The target is the bacterial transcription termination/antitermination protein NusG.

Target sequence: MALQWYIIHTYSGYENRVKETLEKRIKAFGLEDKITQILIPTEKVVEVKKGKKVESVKKFFPGYILIQMEMDDHLWHFVRNTPKVTGFVGGKKPKPLTDEEVEEILSQVKTSREKPKAEIKFAPNDKVKIIDGPFKNFIGTVEEVNADKGTVRVMVTIFGRSTPVELGFLKVEKV

Starting minibinder: SYWFRRMLRRLSEEDLEELRRVLDRLMEEAERRGPEDREYLEFLREYMNDYSQHIFSEFFRERRRRQ

The two are predicted to dock like this:
């Protein structure tokens, strides 16, 4: 009967929907005393734009949700079977977080900087090589150029599937 | 997998976010395809689990050092 904190993964942007769906399912199955809290980590972000200080609230770990619950195989499957939940951090044997670790996740402040504008040197259908990042040395084809963000969307084969990857201009070079 | 976890340790925060976006997109697409991609989705979940464990392990390690 130990309530402990766990982390689940959901697709980024679905956190509130998953929370709402989980809460409804918990009530429908009478599990309120076994799954007791669902928290979405957020942070205050202090941005400096054109010399001005701007505060905003952003999700600190996009796609992650903290859940206080009892853990057994039944409850593990119950949570994992919720639409848009992909699994627990730790897989089939997730390790619980301490209360201190939960507090550390729930409170953060970051500062971000204005992004520089870049000269456009790519066009759709250009062949490019990725020269930095997790996909370094992959070859791809430019699908779209976003001059406002200074990025290029490149189609590459990753994890066995062709997928678009958005990259800064400095991370690619023409082949 | 062991090689994937080693790669994660070399990546910057920006690169880790980029990798996360690719994994999420592939998993969401596989989920939409349903039974055809069930095994592929489980394959991707293993990589996502490694990624997630790396993210939180590094976060807590840094926080304990600062406190």
């Amino acid at each position: 009967m130990a309530l402990q904190w766990y982390i689940i993964h959901t697709y980024s942007g679905y956190e509130n929907r998953v929370k709402e769906t989980l809460e409804k399912r918990i009530k429908a199955f009478g599990l309120e005393d076994k799954i007791t809290q669902i928290l979405i980590p957020t942070e205050k972000v202090v941005e400096v734009k054109k010399g001005k200080k701007v505060e905003s609230v952003k999700k600190f770990f996009p796609g992650y949700i903290l859940i206080q619950m009892e853990m057994d195989d039944h409850l593990w499957h119950f949570v994992r079977n919720t639409p848009k939940v992909t699994g627990f951090v730790g897989g089939k044997k997730p390790k619980p977080l301490t209360d201190e670790e939960v507090e550390e996740i729930l409170s953060q402040v970051k500062t971000s900087r204005e992004k520089p504008k870049a000269e456009i040197k790519f066009a759709p259908n250009d062949k490019v090589k990725i020269i930095d990042g997790p996909f370094k040395n992959f070859i791809g084809t430019v699908e779209e150029v976003n001059a406002d963000k200074g990025t290029v969307r490149v189609m590459v084969t990753i994890f066995g599937r062709s997928t678009p990857v958005e990259l800064g201009f400095l991370k690619v070079e023409k082949v | 997998s062991y090689w994937f976890r080693r790669m994660l340790r070399r990546l910057s925060e920006e690169d880790l976010e980029e990798l996360r976006r690719v994994l999420d997109r592939l998993m969401e697409e596989a989920e939409r395809r349903g039974p055809e991609d069930r095994e592929y989705l489980e394959f991707l979940r293993e990589y996502m689990n490694d990624y997630s464990q790396h993210i939180f392990s590094e976060f807590f390690r840094e926080r304990r050092r600062r406190q």

All structures and changes in binding described here were predicted by computation, and none was measured.

## Variant 1: position 24

With p.Asp24Glu, the modelled interface improved. Asp24, in the binder's second helix, had hydrogen-bonded to target His9 and rested against target Tyr11. Glu24 kept these contacts, lay against His9 as well, and added hydrogen bonds to the side chain and backbone of target Ser12. The extra methylene probably gave the carboxylate the reach this polar loop required. Binder Arg20 also turned to Ser12, leaving target His9, Pro62 and Tyr64. This variant became the working design.

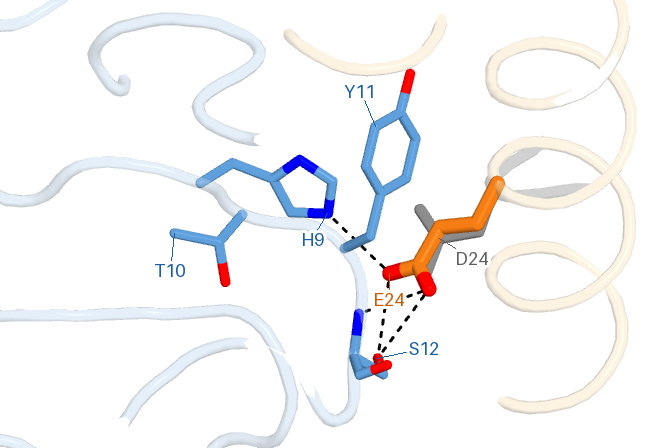
Close-up of p.Asp24Glu beside target His9, Tyr11 and Ser12, with the old side chain in gray, the new one in orange and target residues in blue. The close-ups each come from a single predicted structure, whose polar contacts are dashed; the text counts only contacts that most of the models share.

## Variant 2: position 26

The mutation p.Leu26Arg was far superior by the score. Leu26, in the second helix, had lain against target Phe159, Arg161 and Thr163, whereas Arg26 found no consistent partner. Elsewhere, binder Leu11 left target Pro134, and binder Glu14 lost a salt bridge to target Lys115. An unfavorable approach of binder Asp15 to target Asp132 also disappeared, but the contacts did not explain so large a gain. Arg26 was carried forward.

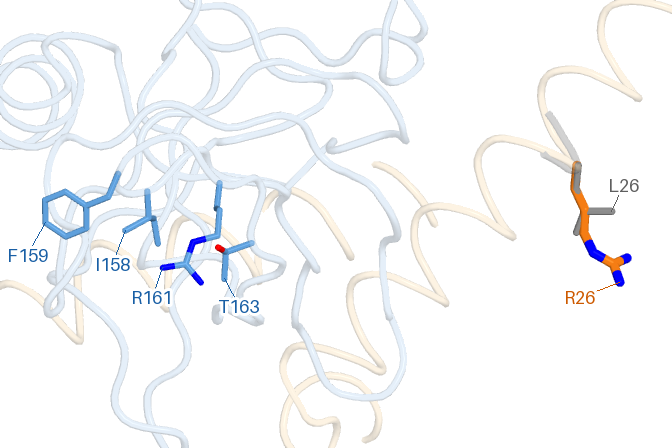
The p.Leu26Arg site with target Ile158, Phe159, Arg161 and Thr163.

## Variant 3: position 52

The modelled interface deteriorated sharply with p.Ser52Lys. Ser52, in the third helix, had hydrogen-bonded to target Tyr64 while fitting against that ring and target Val89. With lysine, the binder could no longer be placed reliably on the target. A long, charged side chain was probably hard to accommodate in a snug site suited to a small hydroxyl. Ser52 stayed.

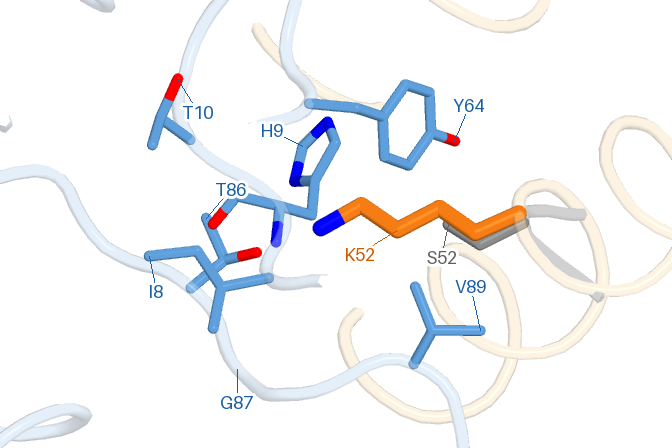
The p.Ser52Lys variant laid onto the earlier design's pose, near target His9, Tyr64 and Val89.

## Variant 4: positions 15, 28 and 53

A variant combining p.Asp15Ser, p.Glu28Met and p.Gln53Met was predicted to bind more tightly. Neither residue at binder position 15 held a lasting contact. Met28, in the second helix, lay against target Tyr11 as the glutamate had. In the third helix, Gln53 had only grazed target Val89 and Gly90, while Met53 settled against Val89. Methionine may have suited these aromatic and aliphatic surfaces better, although no single mutation could be credited. All three entered the working design.

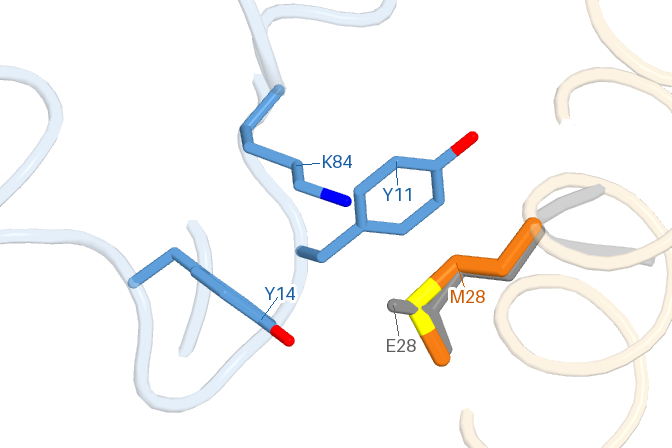
Close-up of p.Glu28Met with target Tyr11, Tyr14 and Lys84.

## Variant 5: positions 28, 42 and 60

Together, p.Met28Phe, p.Glu42Asp and p.Phe60Ile were far inferior by the score. Phe28 preserved the contact with target Tyr11. In the third helix, the shorter Asp42 lost the salt bridge to target Arg80, and binder Arg45 also drew away from that residue. Phe60 had covered target Leu97, Glu101 and Ile105, but Ile60 reached only Glu101 and Glu104. The lost ion pair and hydrophobic cover plausibly outweighed small gains elsewhere. The working design was unchanged.

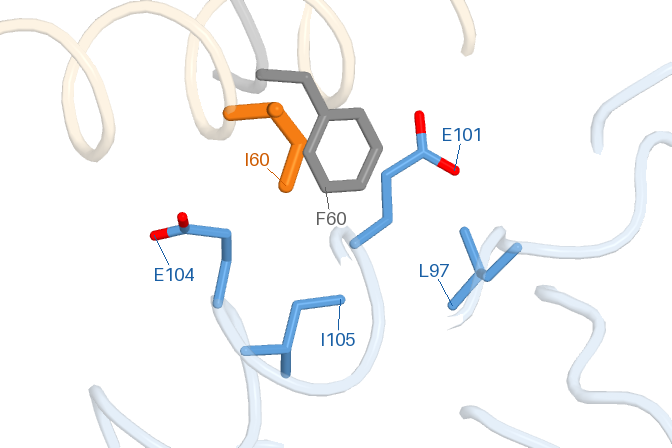
The p.Phe60Ile site among target Leu97, Glu101, Glu104 and Ile105.

## Variant 6: positions 10, 20 and 63

The modelled interface improved when p.Arg10Gly, p.Arg20Gln and p.Arg63Asn were made together. Position 10, in the first helix, had no regular partner before or after. Gln20 kept the hydrogen bond to target Ser12 and added one to the backbone of target Pro62, a role that suits an amide. Asn63 stayed against target Glu104 but lost the arginine's hydrogen bond to target Gln108. The binder also moved on the target, and its Phe56 gained contact with target Ile105. The benefit may have come from this reseating as much as from any one side chain. All three mutations were kept.

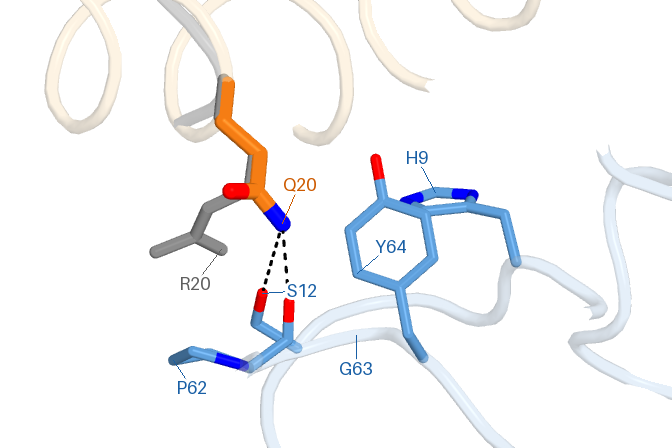
Close-up of p.Arg20Gln with target His9, Ser12, Pro62 and Tyr64, the old binder laid onto the new pose.

## Variant 7: position 15

The reversion p.Ser15Asp left predicted binding essentially unchanged. In the working design, Ser15 had come to touch target Gly133, and Asp15 gave up that contact. It therefore seemed to matter little, which also suggested that serine had not driven the gain in variant 4. Ser15 was retained.

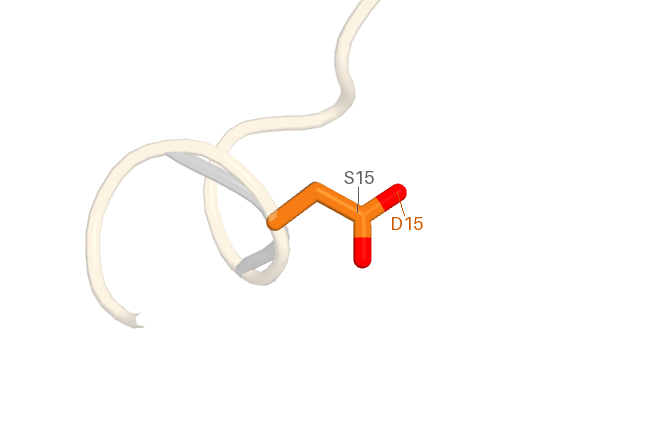
The p.Ser15Asp site, the old binder laid onto the new pose, with no target residue close enough to be drawn.

## Variant 8: positions 14, 31 and 52

With p.Glu14Asp, p.Glu31Gln and p.Ser52Pro, the binder was predicted to bind far more weakly. Its placement was too uncertain for new contacts to be read. Glu14 had lacked a stable partner, Glu31 had hydrogen-bonded to target Tyr11, and Ser52 had done so to target Tyr64. Proline was the likeliest cause, since it both removes the hydroxyl and tends to distort a helix, but it was not tested alone. None of the mutations was adopted.

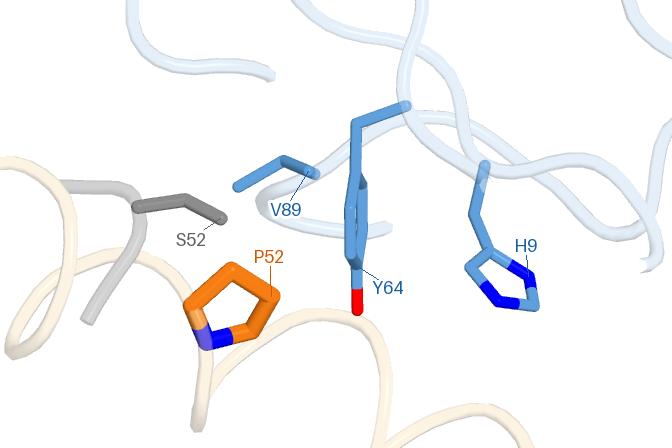
Close-up of p.Ser52Pro with target His9, Tyr64 and Val89.

## Variant 9: positions 13, 26 and 31

The combination of p.Glu13Asp, p.Arg26Val and p.Glu31Gln was inferior by the score. Binder position 13 stayed clear of the target. Arg26 had by now been sitting near the like charge of target Arg161, and Val26 replaced that approach with a faint touch on target Phe159 and Thr163. Gln31 kept the hydrogen bond to target Tyr11 but no longer lay against it. That looser fit, or valine's poor helix propensity, may have cost more than the relief of repulsion gained. The variant was set aside.

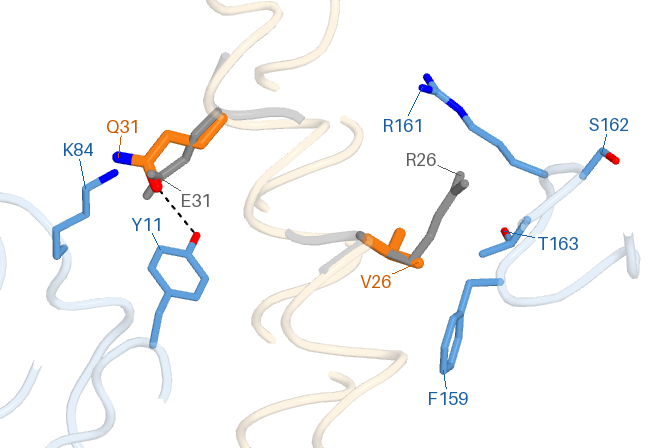
The mutations p.Glu31Gln and p.Arg26Val with target Tyr11, Phe159, Arg161 and Thr163.

## Variant 10: positions 11, 17 and 60

Introducing p.Leu11Glu, p.Glu17Ile and p.Phe60Met made the modelled interface deteriorate greatly. Leu11, in the loop after the first helix, had regained its contact with target Pro134, which Glu11 lost. Position 17 remained unengaged. Met60 touched target Phe61 and Ile105 but not Leu97 or Glu101. The binder changed position, and although its Gln20 and Arg45 gained hydrogen bonds, its Asn49 lost those to the backbone of target Gly90 and Gly91. As in variant 5, the ring at position 60 appeared hard to replace, though other mutations again shared the result. The working design stood.

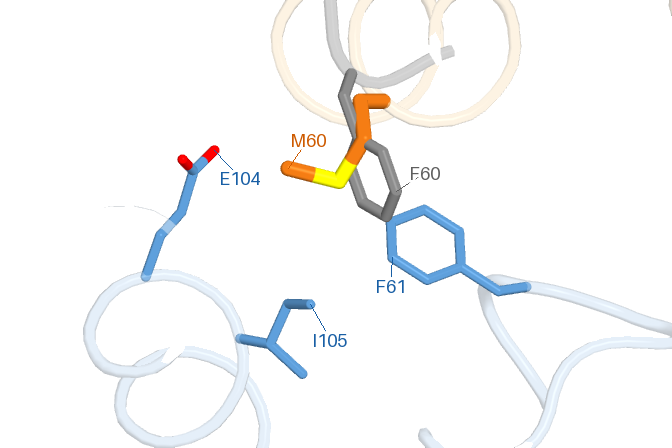
Close-up of p.Phe60Met with target Phe61, Glu104 and Ile105, the old binder laid onto the new pose.

## Variant 11: position 37

By the score, p.Asp37Trp was about level with the working design. Asp37, early in the third helix, had formed a salt bridge with target Arg161. Trp37 made no lasting contact, while binder Met28 picked up target Tyr14. The salt bridge was probably worth little, as is common for pairs exposed to water. Asp37 remained.

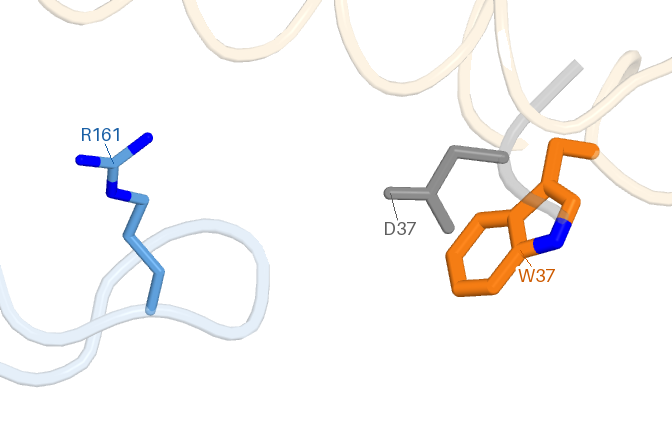
The p.Asp37Trp site beside target Arg161.

## Variant 12: position 18

The modelled interface neither improved nor deteriorated appreciably with p.Glu18Gln. In the second helix, Glu18's salt bridge to target Lys171 gave way to a hydrogen bond from Gln18 to the backbone of target Glu166. Binder Met28 again reached target Tyr14. One polar interaction apparently stood in for another, and Glu18 was kept.

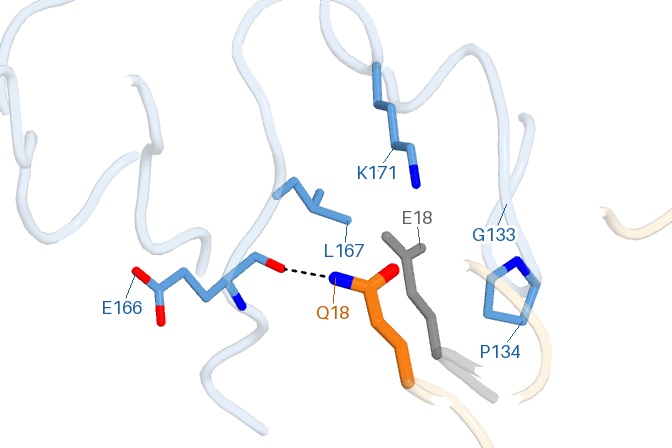
Close-up of p.Glu18Gln with target Pro134, Glu166 and Lys171.

## Variant 13: positions 18, 24 and 52

The variant carrying p.Glu18Lys, p.Glu24Ala and p.Ser52Gly was predicted to bind much more weakly. No trustworthy binding arrangement emerged, so the causes could only be inferred from the old contacts. Lys18 put a positive charge where glutamate had paired with target Lys171. Ala24 could not supply the hydrogen bonds to target His9 and Ser12. Gly52 removed the hydroxyl that met target Tyr64 and may have loosened the helix. All three were discarded.

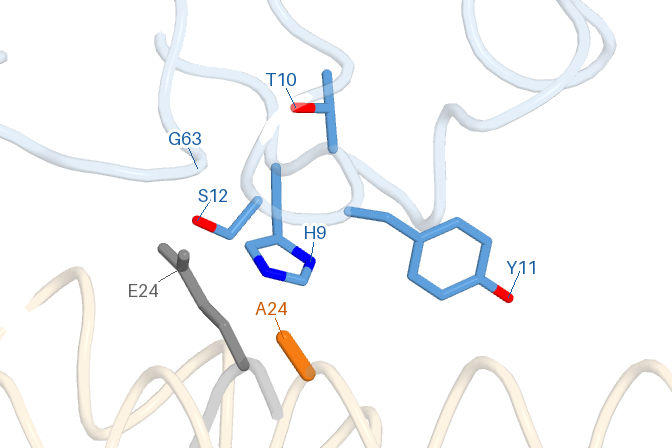
The p.Glu24Ala site with target His9, Tyr11 and Ser12.

## Variant 14: position 53

Predicted binding hardly changed with p.Met53Glu. Met53 had been resting on target Gly90, whereas Glu53 only brushed target Val89 and Gly90, and binder Phe56 lost touch with target Ile105. Tolerance of a charge suggested a peripheral position with little need for methionine. Met53 nevertheless stayed in the working design.

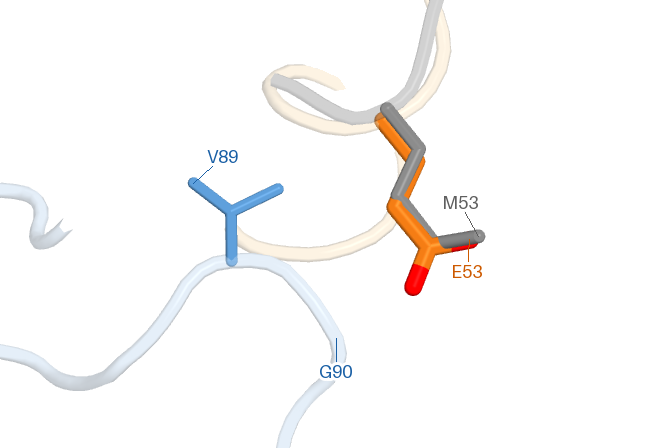
Close-up of p.Met53Glu with target Val89 and Gly90.

## Variant 15: positions 4, 13 and 56

The set p.Phe4Met, p.Glu13Met and p.Phe56Leu proved far inferior by the score. Met4, in the first helix, lost the contact that Phe4 had made with target Phe159, and position 13 still had no partner. In the third helix, Phe56 had nestled among target Ile7, Phe61, Tyr64 and Ile105. Leu56 kept Ile7 and Phe61 and touched Val89, but missed Tyr64 and Ile105. Binder Glu42 also lost its salt bridge to target Arg80. Either aromatic ring may have been needed to cover its hydrophobic site. The mutations were not carried forward.

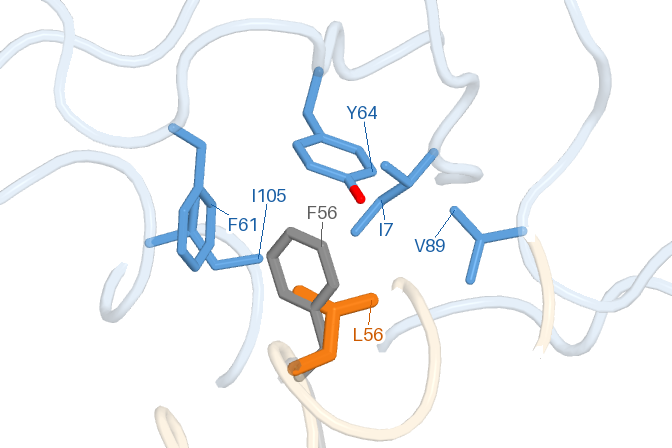
The p.Phe56Leu site among target Ile7, Phe61, Tyr64, Val89 and Ile105.

## Variant 16: positions 26, 27 and 40

The modelled interface deteriorated with p.Arg26Leu, p.Met27Ile and p.Tyr40Phe. Leu26 and Phe40 both lay against target Phe159 and Arg161, where Arg26 and Tyr40 had approached only Arg161. Ile27 kept target Tyr11 but lost methionine's reach to target Thr86. Binder Glu31 loosened from Tyr11, Glu42 lost its bridge to target Arg80, and Arg45 lost its hydrogen bond to the Thr86 backbone. Added bulk near Phe159 may have disturbed these contacts, and the result agreed with leucine's disadvantage in variant 2. The working design was retained.

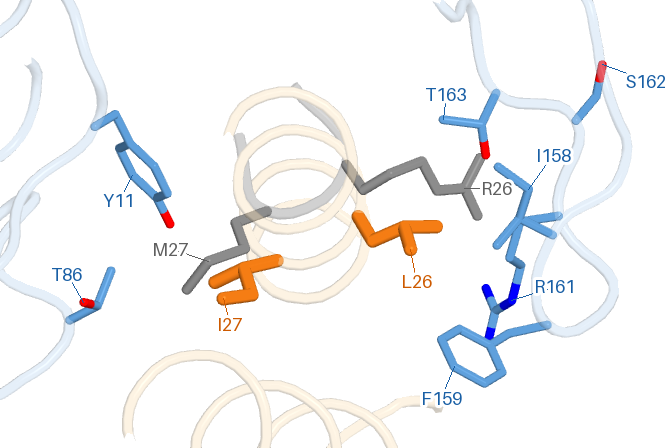
The mutations p.Arg26Leu and p.Met27Ile with target Tyr11, Thr86, Phe159 and Arg161.

## The resulting design

The best design overall was variant 6, which carried p.Arg10Gly, p.Asp15Ser, p.Arg20Gln, p.Asp24Glu, p.Leu26Arg, p.Glu28Met, p.Gln53Met and p.Arg63Asn. It was far superior to the starting design by the score, and its interface was predicted with confidence.

Final sequence: SYWFRRMLRGLSEESLEELQRVLERRMMEAERRGPEDREYLEFLREYMNDYSMHIFSEFFRENRRRQ

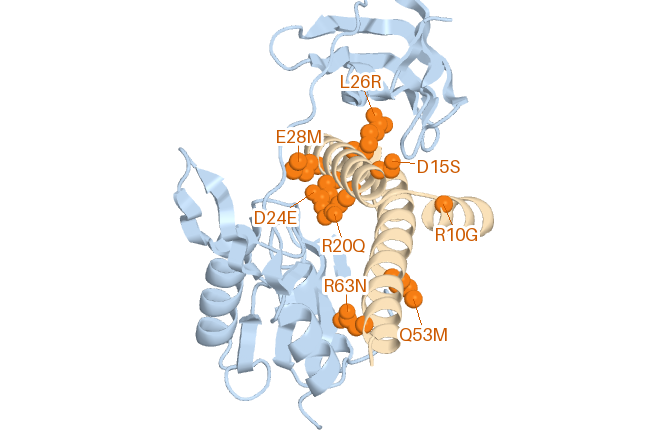
The whole final complex, with the target in pale blue, the binder in pale orange and side chains that differ from the start as orange spheres.

## What the predictions favored

The clearest evidence came from single mutations. The predictions favored Glu24, long enough to hydrogen-bond with both target His9 and Ser12, and the small, polar Ser52 against target Tyr64 and Val89. They strongly favored arginine over leucine at binder position 26, for reasons the contacts left unclear.

Combined mutations pointed less directly to aromatic rings at binder position 56, among target Ile7, Phe61, Tyr64 and Ile105, and at position 60, over target Leu97 and Ile105. Target Phe159 was surrounded by binder Phe4, Leu23, Phe43, Leu44 and Tyr47, of which only Phe4 was varied. The favored design also placed Met27, Met28 and Glu31 at target Tyr11, Gln20 at target Ser12 and Pro62, and Glu42 opposite target Arg80. Binder positions 15, 18, 37 and 53 each tolerated a substitution, so the salt bridges to target Lys171 and Arg161 appeared individually dispensable.

The predictions argued against lysine at position 52 and, with less certainty because other mutations came along, against proline or glycine there, smaller replacements for the interface phenylalanines, shorter side chains at 24 and 42, and a return to an aliphatic residue at 26.